# Substitutions at a nanobody's interface with a Streptomyces cupin

The target was a cupin from Streptomyces: MNIINPSEDRTIKTASAVMYGLAAPSQGSEQVATWKVSVIDGGESPVHVIDKDQIWMPIAGSFEFTVDGETEQISAGQALVVPAGSVRQFRSTGQPLEALVAMQAGALVSIPGTEGANPIPWAV

The starting binder was a nanobody (VHH), numbered sequentially along its chain: EVQLVESGGGLVQPGRSLTLSCAASGFTLSTIIMGWYRQAPGKQRELVAAIAGSGAYYADSVKGRFTISRDNAKNSIYLQMNSLRPEDTALYYCAAMNYQTLPFYWGQGTQVTVSS

A model of the two together, with the target as the first chain:
């Protein structure tokens, strides 16, 4: 049994959000990674692809997700499946924004039109 | 501006070990995802290992045998490859990205050949 607390060395600030790593292989979860995300008002992710399904569960505020050219809003109490291989981008639509995210461990992120894929640093 | 220089490749017998090194310049390692890719003849380039924050990723084919590490003072990453197999034969590339901008930078590659 592992109780995981957020820690500074597993908290990553991106251009659009702060990612608080939770479950991950480094924390004893070999199959599933989870994290909390906090997004500033108007924060916007890069356009990217991830090779595993992701589930986004807002707990405060709302997110706007574009997935393969279709845009939807999700808000607290809902869950969004972002399928593996889809081209996605999210943006906040109000503040403060917080969500829990779950994903299969070992997922890789890539940028359309570029070569290579990298792990998600807060989920390893 | 960003430069990645690999070294440490060579010919080794099965079951032996090698250490690959990648020296980086033009950025600070603490803000970068760095990793090792490999490309065998006729195959696509695959991610072998990456270091990100306090954690590391390993491809299933190398888990338990390969270890990636980082030395921020030398601005370098390393790949310790133990229990090498013929199927590990490939051109090994160091790669880096700034996770805030997600660009990819590649080295020129260093050859690893595992053969009797």
């Amino acid at each position: 049994m592992n109780i995981i607390n957020p820690s500074e060395d597993r908290t990553i600030k991106t251009a659009s959000a702060v990612m608080y790593g939770l479950a991950a292989p480094s924390q004893g979860s070999e199959q599933v990674a989870t994290w909390k995300v906090s997004v500033i008002d108007g924060g916007e992710s890069p356009v990217h692809v991830i090779d595993k399904d992701q589930i986004w569960m807002p707990i405060a505020g709302s997110f706007e997700f574009t997935v393969d050219g279709e845009t939807e809003q999700i808000s607290a109490g809902q869950a969004l499946v972002v399928p593996a291989g889809s081209v996605r981008q999210f943006r906040s639509t109000g503040q403060p924004l917080e969500a829990l995210v779950a994903m299969q461990a070992g997922a890789l992120v890539s940028i359309p039109g570029t070569e290579g894929a990298n792990p998600i640093p807060w989920a390893v | 501006e960003v430069q990645l220089v690999e070294s440490g490749g060579g010919l080794v017998q099965p079951g032996r070990s090698l250490t690959l090194s990648c020296a980086a310049s033009g950025f600070t390692l603490s803000t970068i995802i760095m990793g090792w890719y490999r490309q065998a003849p006729g195959k696509q380039r695959e991610l072998v290992a990456a270091i990100a924050g306090s954690g590391a990723y390993y491809a299933d084919s190398v888990k338990g045998r390969f270890t990636i590490s980082r030395d921020n003072a030398k601005n370098s990453i390393y790949l310790q490859m133990n229990s090498l197999r013929p199927e590990d034969t490939a051109l090994y590339y160091c790669a880096a990205m700034n996770y805030q901008t997600l660009p990819f930078y590649w080295g020129q590659g260093t050859q690893v050949t595992v053969s009797s």

All structures and effects described here were determined by computation, and none was measured in an experiment.

## Binder positions in the three CDR loops

The first variant was Y99A, in CDR3: a worse binder than the starting design, by prediction. The binder's Tyr99 had rested against the target's Ile12, Thr14 and Pro121, and with alanine in its place the complex could not be modelled with confidence. A methyl group covers much less surface than an aromatic ring, so lost packing was a plausible cause. The starting design remained the incumbent, the design on which the next variant was built and against which it was judged.

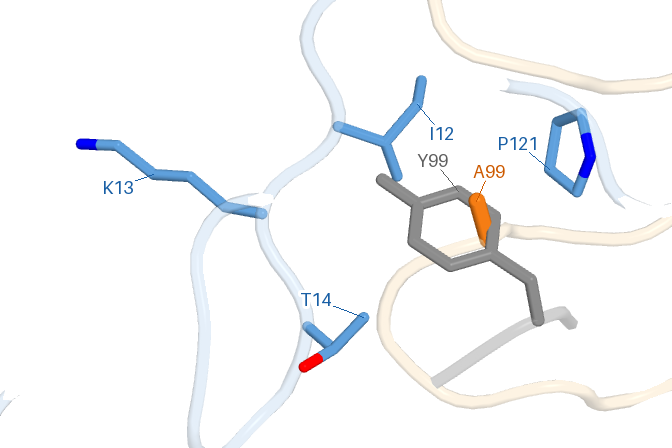
Y99A, with the old side chain in gray, the new one in orange, and target residues Ile12, Lys13, Thr14 and Pro121 in blue. In every panel, a dashed line is a polar contact in that particular model; the text counts only contacts that most of the models share.

G55A, within the binder's CDR2, was predicted to disfavor binding to the target. Gly55 had only grazed the target's Val124, whereas the new methyl group packed against it. Elsewhere, however, the binder's Gln100 lost its hydrogen bond to the backbone of target Lys13. Glycine can adopt backbone conformations that other residues find costly, so alanine may have strained the loop or shifted the binder. The substitution was not kept.

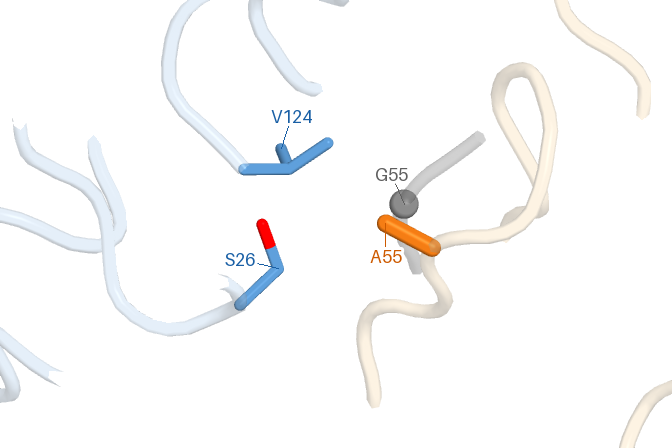
G55A beside target residues Ser26 and Val124.

I33L+F104N likely favored complex formation, according to the prediction. In CDR3, the binder's Phe104 had lain across the target's Gly116, Ala117 and Asn118, a loop segment that offered polar groups and little hydrophobic bulk. Asn104 instead formed a hydrogen bond with target Asn118, as did the binder's framework residue Tyr37. In CDR1, Leu33 kept the contact that isoleucine had made with target Pro119 but gave up Pro121, while framework Leu47 also reached Pro119.

The gain came even though the binder's Tyr99 left target Thr14 and its Gln100 lost the bond to target Lys13. An amide may have suited the polar loop better than a phenyl ring did, but neither substitution was tested alone. Both were carried forward in the new incumbent.

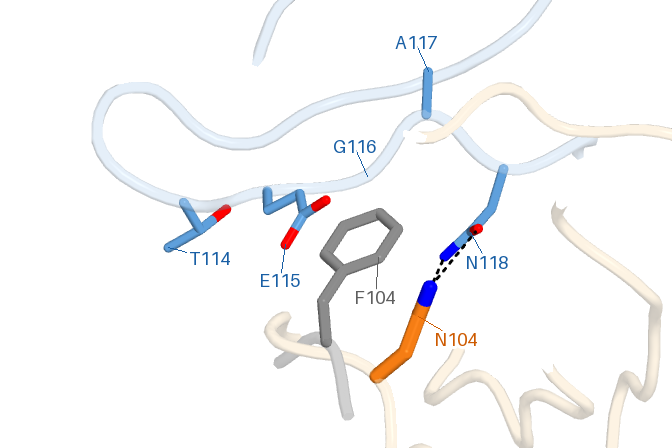
F104N beside the target segment from Thr114 to Asn118.

When G55A+Q100D was introduced, the modelled complex was about as tight as the incumbent's. The binder's Ala55 again pressed on target Val124. In CDR3, Asp100 retained glutamine's contact with target Thr14 and added a hydrogen bond to the backbone of Ala15. Because G55A alone had been unfavorable earlier, a cost at one position may have cancelled a benefit at the other. The incumbent was unchanged.

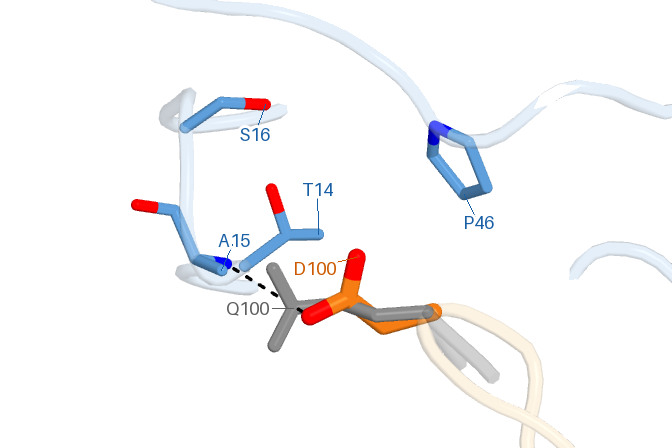
Q100D with target residues Thr14, Ala15, Ser16 and Pro46.

## Around the binder's Tyr57 and Tyr99

Carrying L33F+S54R+G55L+Y57R, the nanobody was predicted to be a far weaker binder than the incumbent. Previously, the binder's Leu33 had touched target Pro119, and its Tyr57 had covered target Gly106, Leu108 and Pro119. Its Ser54 and Gly55 had merely brushed the target near Ser26. No reliable arrangement emerged for the variant, so there were no new contacts to interpret. Added bulk and a charge beside a nonpolar patch were both possible causes, and all four substitutions were dropped.

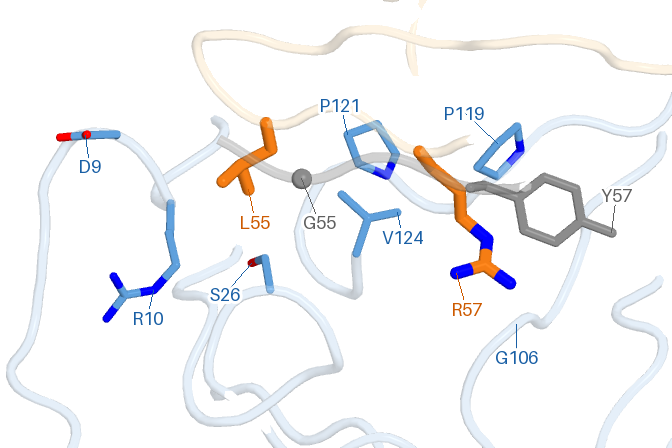
Y57R and G55L among target residues including Ser26, Gly106, Pro119 and Val124.

Next came Y57F+N104S: a far worse binder in the model. The binder's Phe57 still met target Gly106 and Pro119, but no longer Leu108. Ser104, shorter than asparagine, lost the hydrogen bond to target Asn118 and scarcely reached that residue. The binder's Tyr37 and Gln100 also came away from target Gly116 and Thr14, respectively. Two chemically modest changes thus seemed to loosen separate parts of the interface, although their shares of the loss were unknown. Neither was kept.

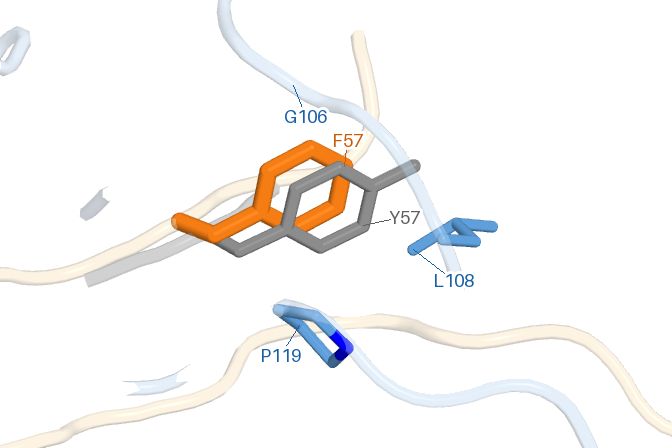
Y57F with target residues Gly106, Leu108 and Pro119.

Within the binding region, Y57W+Y99K disfavored binding, as computed. The binder's Trp57 preserved the tyrosine's packing and added a hydrogen bond to the backbone of target Gly106. Lys99, however, found no lasting partner, whereas Tyr99 had leaned on target Pro121.

The binder's Thr101 gained contacts with target Ile111 and Asn118, but its Arg45 lost a salt bridge with Glu115, its Asn104 lost the bond to Asn118, and its Tyr37 left Gly116. The new contacts apparently did not repay these losses, and the incumbent stayed.

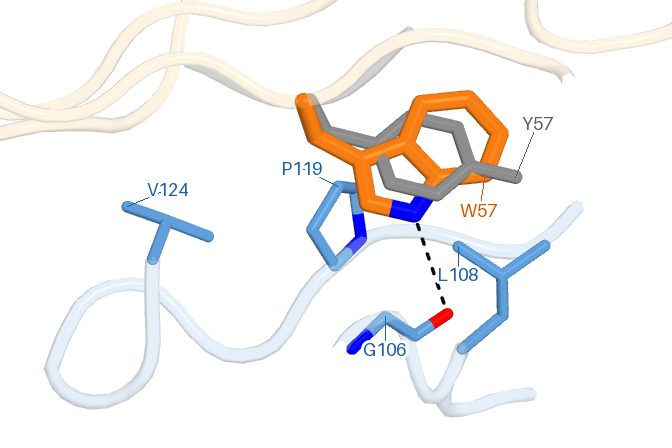
Y57W with target residues Gly106, Leu108, Pro119 and Val124.

A52P+A56G+Y99W+N104D was expected to disfavor complex formation strongly. In the incumbent, binder residues Ala52 and Tyr99 had both contacted target Pro121, Ala56 had skimmed target Val124, and Asn104 had bonded to target Asn118. The variant could not be placed on the target with confidence. Proline restricts a backbone and glycine frees it, so CDR2 may have changed shape, but the larger ring or the new charge in CDR3 could equally have been responsible. The set was discarded.

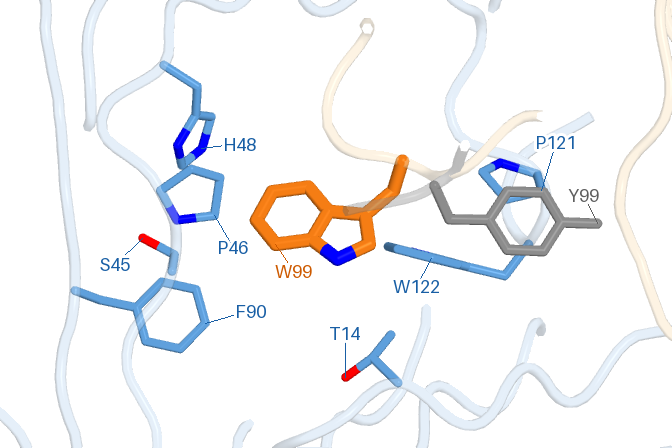
Y99W among target residues including Thr14, Pro46, His48, Pro121 and Trp122.

When Y99F was introduced alone, the predicted complex was weaker. The binder's Phe99 kept the contact with target Pro121 and also reached Val109 and Trp122, so the contacts did not explain the result. Since only a hydroxyl group had been removed, that group may have mattered for the ring's orientation or its exposure to water. Tyr99 was retained.

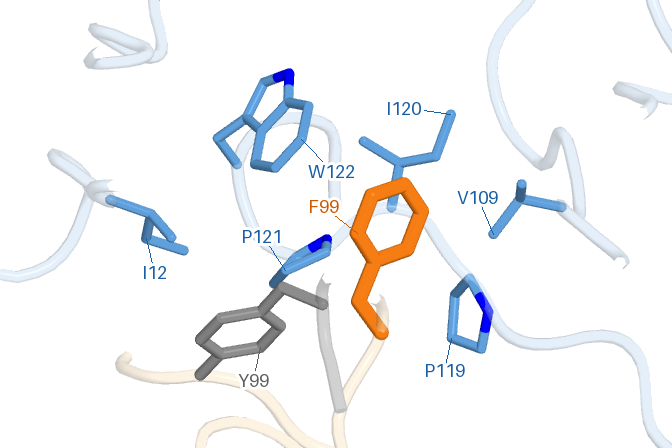
Y99F among target residues including Ile12, Val109, Pro121 and Trp122.

## The target's Thr14–Ala15 loop and the patches at Pro119 and Pro121

Carrying Q100D alone, the nanobody was probably a stronger binder than the incumbent, by prediction. The binder's Gln100 had packed against target Thr14. Asp100 packed against both Thr14 and Ala15 and formed a hydrogen bond with the Ala15 backbone. A carboxylate is a good acceptor for a backbone NH, and the shorter side chain may have positioned it well. The result also supported the idea that G55A had masked a benefit when the two were paired. Q100D joined I33L+F104N in the incumbent.

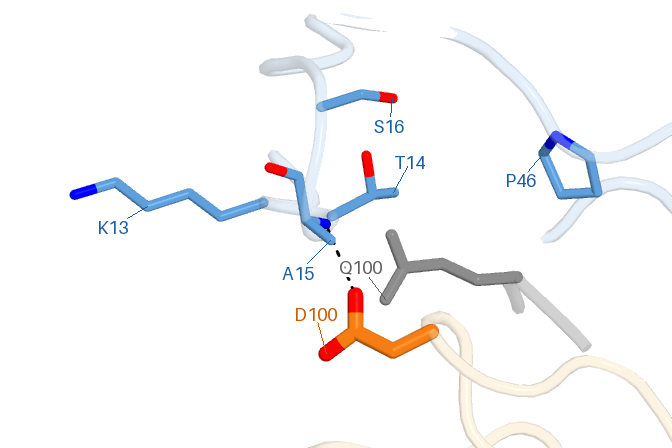
Q100D with target residues Lys13, Thr14, Ala15, Ser16 and Pro46.

Then came L33V+Y57L+M97L+D100Y: a far worse predicted binder. Binder position 33 shifted from target Asn118 and Pro119 to Pro121, position 57 exchanged Leu108 for Val124, and position 97 moved from Asn118 to Pro119. The binder's Tyr100 abandoned target Thr14 and Ala15, including the backbone bond, and lay against Pro46, His48 and Val109.

In the framework, Arg45 lost its salt bridge with target Glu115, Trp106 came off the same residue, and Tyr37 left target Gly116. Such widespread changes suggested that the whole binder had settled differently, with no single substitution clearly to blame. None was carried forward.

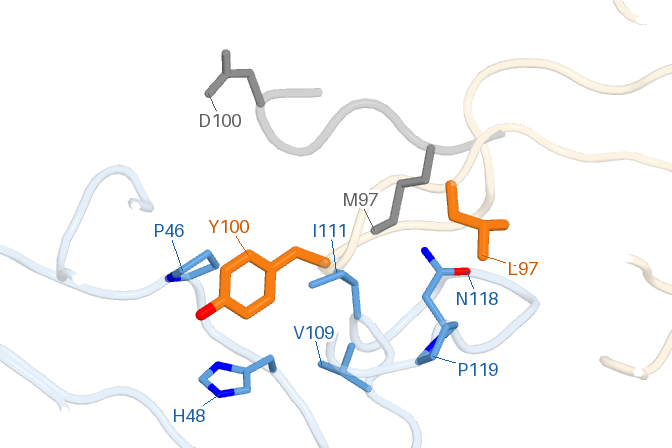
D100Y and M97L, with the old binder laid onto the new pose, near target residues including Pro46, His48, Val109, Asn118 and Pro119.

Y57K, within CDR2, was computed to disfavor binding by a wide margin. The binder's Lys57 still reached target Gly106, Leu108 and Pro119, but binder residues Tyr37, Leu47 and Tyr99 lost their packing against target Gly116, Leu108 and Ile12, respectively. Although it touched the same neighbors, a flexible, charged chain was probably a poor replacement for a flat ring on this largely nonpolar patch. Tyr57 stayed.

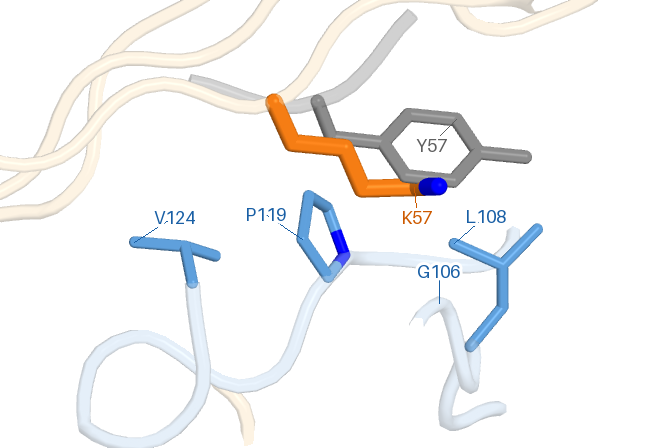
Y57K with target residues Gly106, Leu108, Pro119 and Val124.

Y99I likely disfavored complex formation in the model. The binder's Tyr99 had spanned target Ile12 and Pro121, whereas Ile99 contacted Pro121 and Trp122. Taken with the alanine and phenylalanine variants, this suggested that hydrophobicity alone was not enough, and that the site preferred tyrosine's ring together with its polar tip. The incumbent was kept.

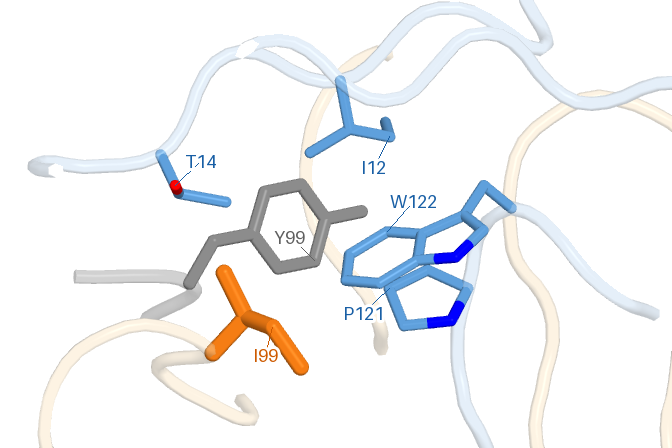
Y99I with target residues Ile12, Thr14, Pro121 and Trp122.

## The rim of the interface and CDR3

When A56I was introduced into CDR2, the computed complex was weaker. The binder's Ile56 made only glancing contact with target Val124, just as alanine had, so the contacts offered no explanation. A bulky, beta-branched side chain may have disturbed the binder's own loop. Ala56 was retained.

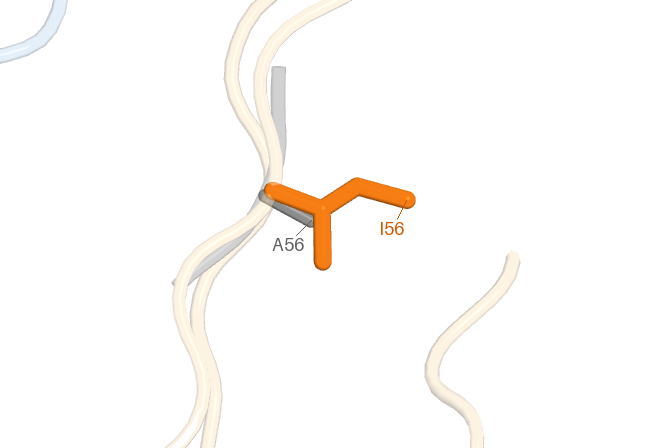
A56I, with no target residue close enough to be drawn.

Carrying I32V+M97L+D100N+P103L, the nanobody was predicted to bind more strongly than the incumbent. Binder position 32, in CDR1, made no persistent target contact before or after. In CDR3, Leu97 kept methionine's contact with target Asn118 and added Pro121. Asn100 let go of target Thr14 but preserved the packing and backbone bond at Ala15, so that bond did not require a charge. Leu103 reached target Ile111 and Thr114, where proline had made no stable contact.

Elsewhere, the binder's Leu102 gained target His48, its Asn104 bonded to the backbone of Gly116, and the backbone of its Arg45 bonded to Glu115, although its Trp106 left Glu115. Broader nonpolar packing by CDR3 was a reasonable explanation, but no substitution could be credited individually. All four entered the incumbent.

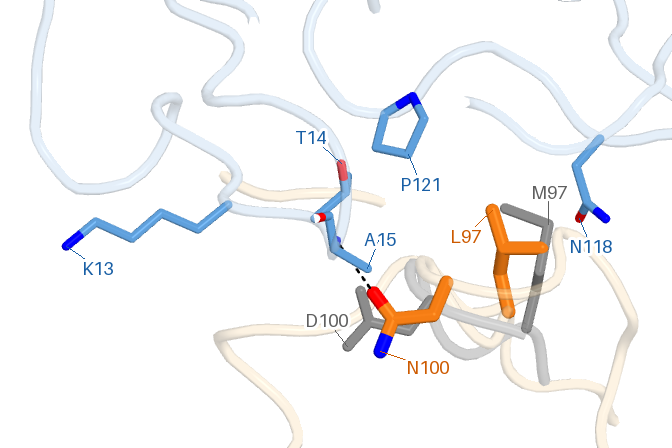
D100N and M97L with target residues Lys13, Thr14, Ala15, Asn118 and Pro121.

T28I followed, in CDR1: no appreciable change in predicted binding. Neither threonine nor isoleucine at this binder position engaged the target consistently, which probably explained why exchanging a polar side chain for a nonpolar one mattered so little. The incumbent kept Thr28.

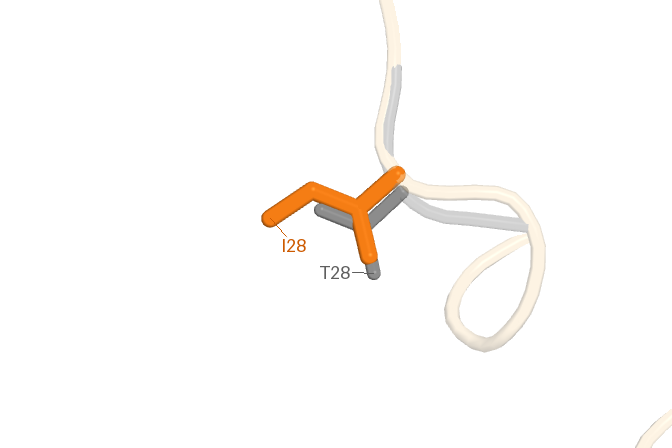
T28I, with no target residue near enough to be shown.

Within the binding loops, Y57W+L97N+T101R+L102D was predicted to disfavor binding heavily. The binder's Trp57 again kept the tyrosine's contacts and bonded to the backbone of target Gly106. Its Asn97, however, lost target Pro121 and hardly met Asn118, while Arg101 lacked even threonine's faint contacts with target Pro46 and Ile111. Asp102 held target Ile111 but released Pro46 and His48.

Binder residues Leu33, Leu47 and Leu103 also lost target Pro121, Leu108 and Ile111, respectively. Replacing packed leucines with polar groups, which are costly to remove from water, plausibly contributed, though the effects could not be separated. The incumbent stood.

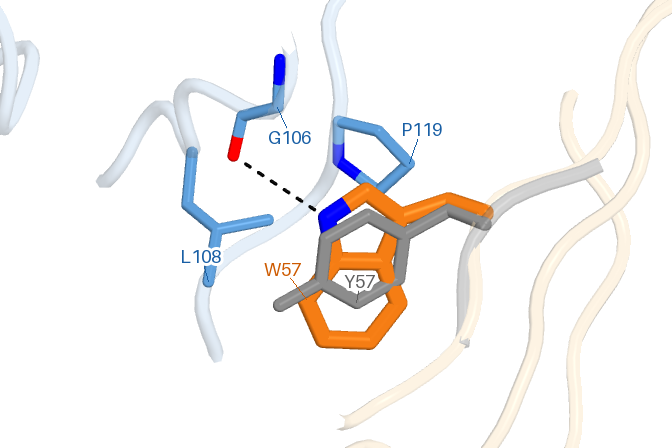
Y57W with target residues Gly106, Leu108 and Pro119.

G55E likely disfavored complex formation, as modelled. The binder's Glu55 packed against target Ser26, whereas glycine had only brushed Ser26 and Val124. As with alanine, an added contact accompanied a poorer result, which was consistent with a loop that needed glycine's flexibility or small size. Gly55 was retained.

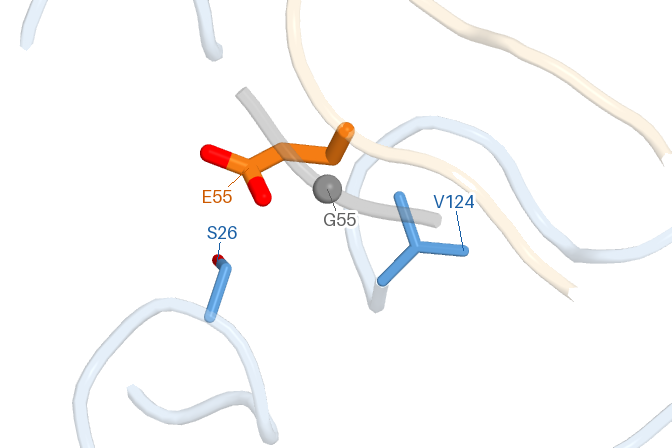
G55E beside target residues Ser26 and Val124.

## The interface as a whole

The best design carried I32V+I33L+M97L+Q100N+P103L+F104N relative to the start. It was predicted to bind far better than the starting nanobody, and its interface was modelled with confidence.

Its sequence was: EVQLVESGGGLVQPGRSLTLSCAASGFTLSTVLMGWYRQAPGKQRELVAAIAGSGAYYADSVKGRFTISRDNAKNSIYLQMNSLRPEDTALYYCAALNYNTLLNYWGQGTQVTVSS

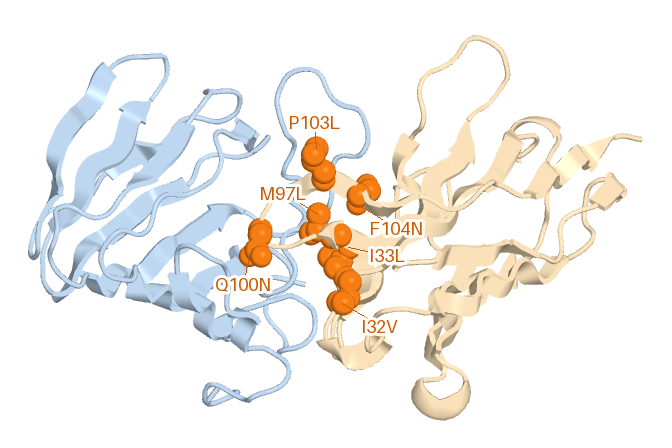
The whole final complex, with the target in pale blue, the binder in pale orange, and the side chains that differ from the start as orange spheres.

The predictions favored a binder that covered the target's nonpolar patches with rings and aliphatic side chains. Binder Tyr57 lay over target Gly106, Leu108 and Pro119, and binder Tyr99 spanned target Ile12 and Pro121. The binder's Leu33, Ala50, Ala52 and Leu97 gathered around those two prolines, its Leu47 met Leu108, and its Leu102 and Leu103 shared Ile111. Single substitutions supported the tyrosines, whereas the case for the others rested on contacts and combined changes.

Along the target's polar loops, the predictions favored short hydrogen-bonding side chains: aspartate or asparagine at binder position 100 for the backbone of target Ala15, and asparagine at position 104 for target Gly116 and Asn118. The framework took part too, with Tyr37 bonding along target Gly116 to Asn118 and Arg45 pairing with target Glu115.

The predictions argued against replacing the binder's Tyr99, even with phenylalanine, against a positive charge at position 57, and against enlarging its Gly55 or Ala56. Less certainly, they also favored keeping binder positions 97 and 102 nonpolar.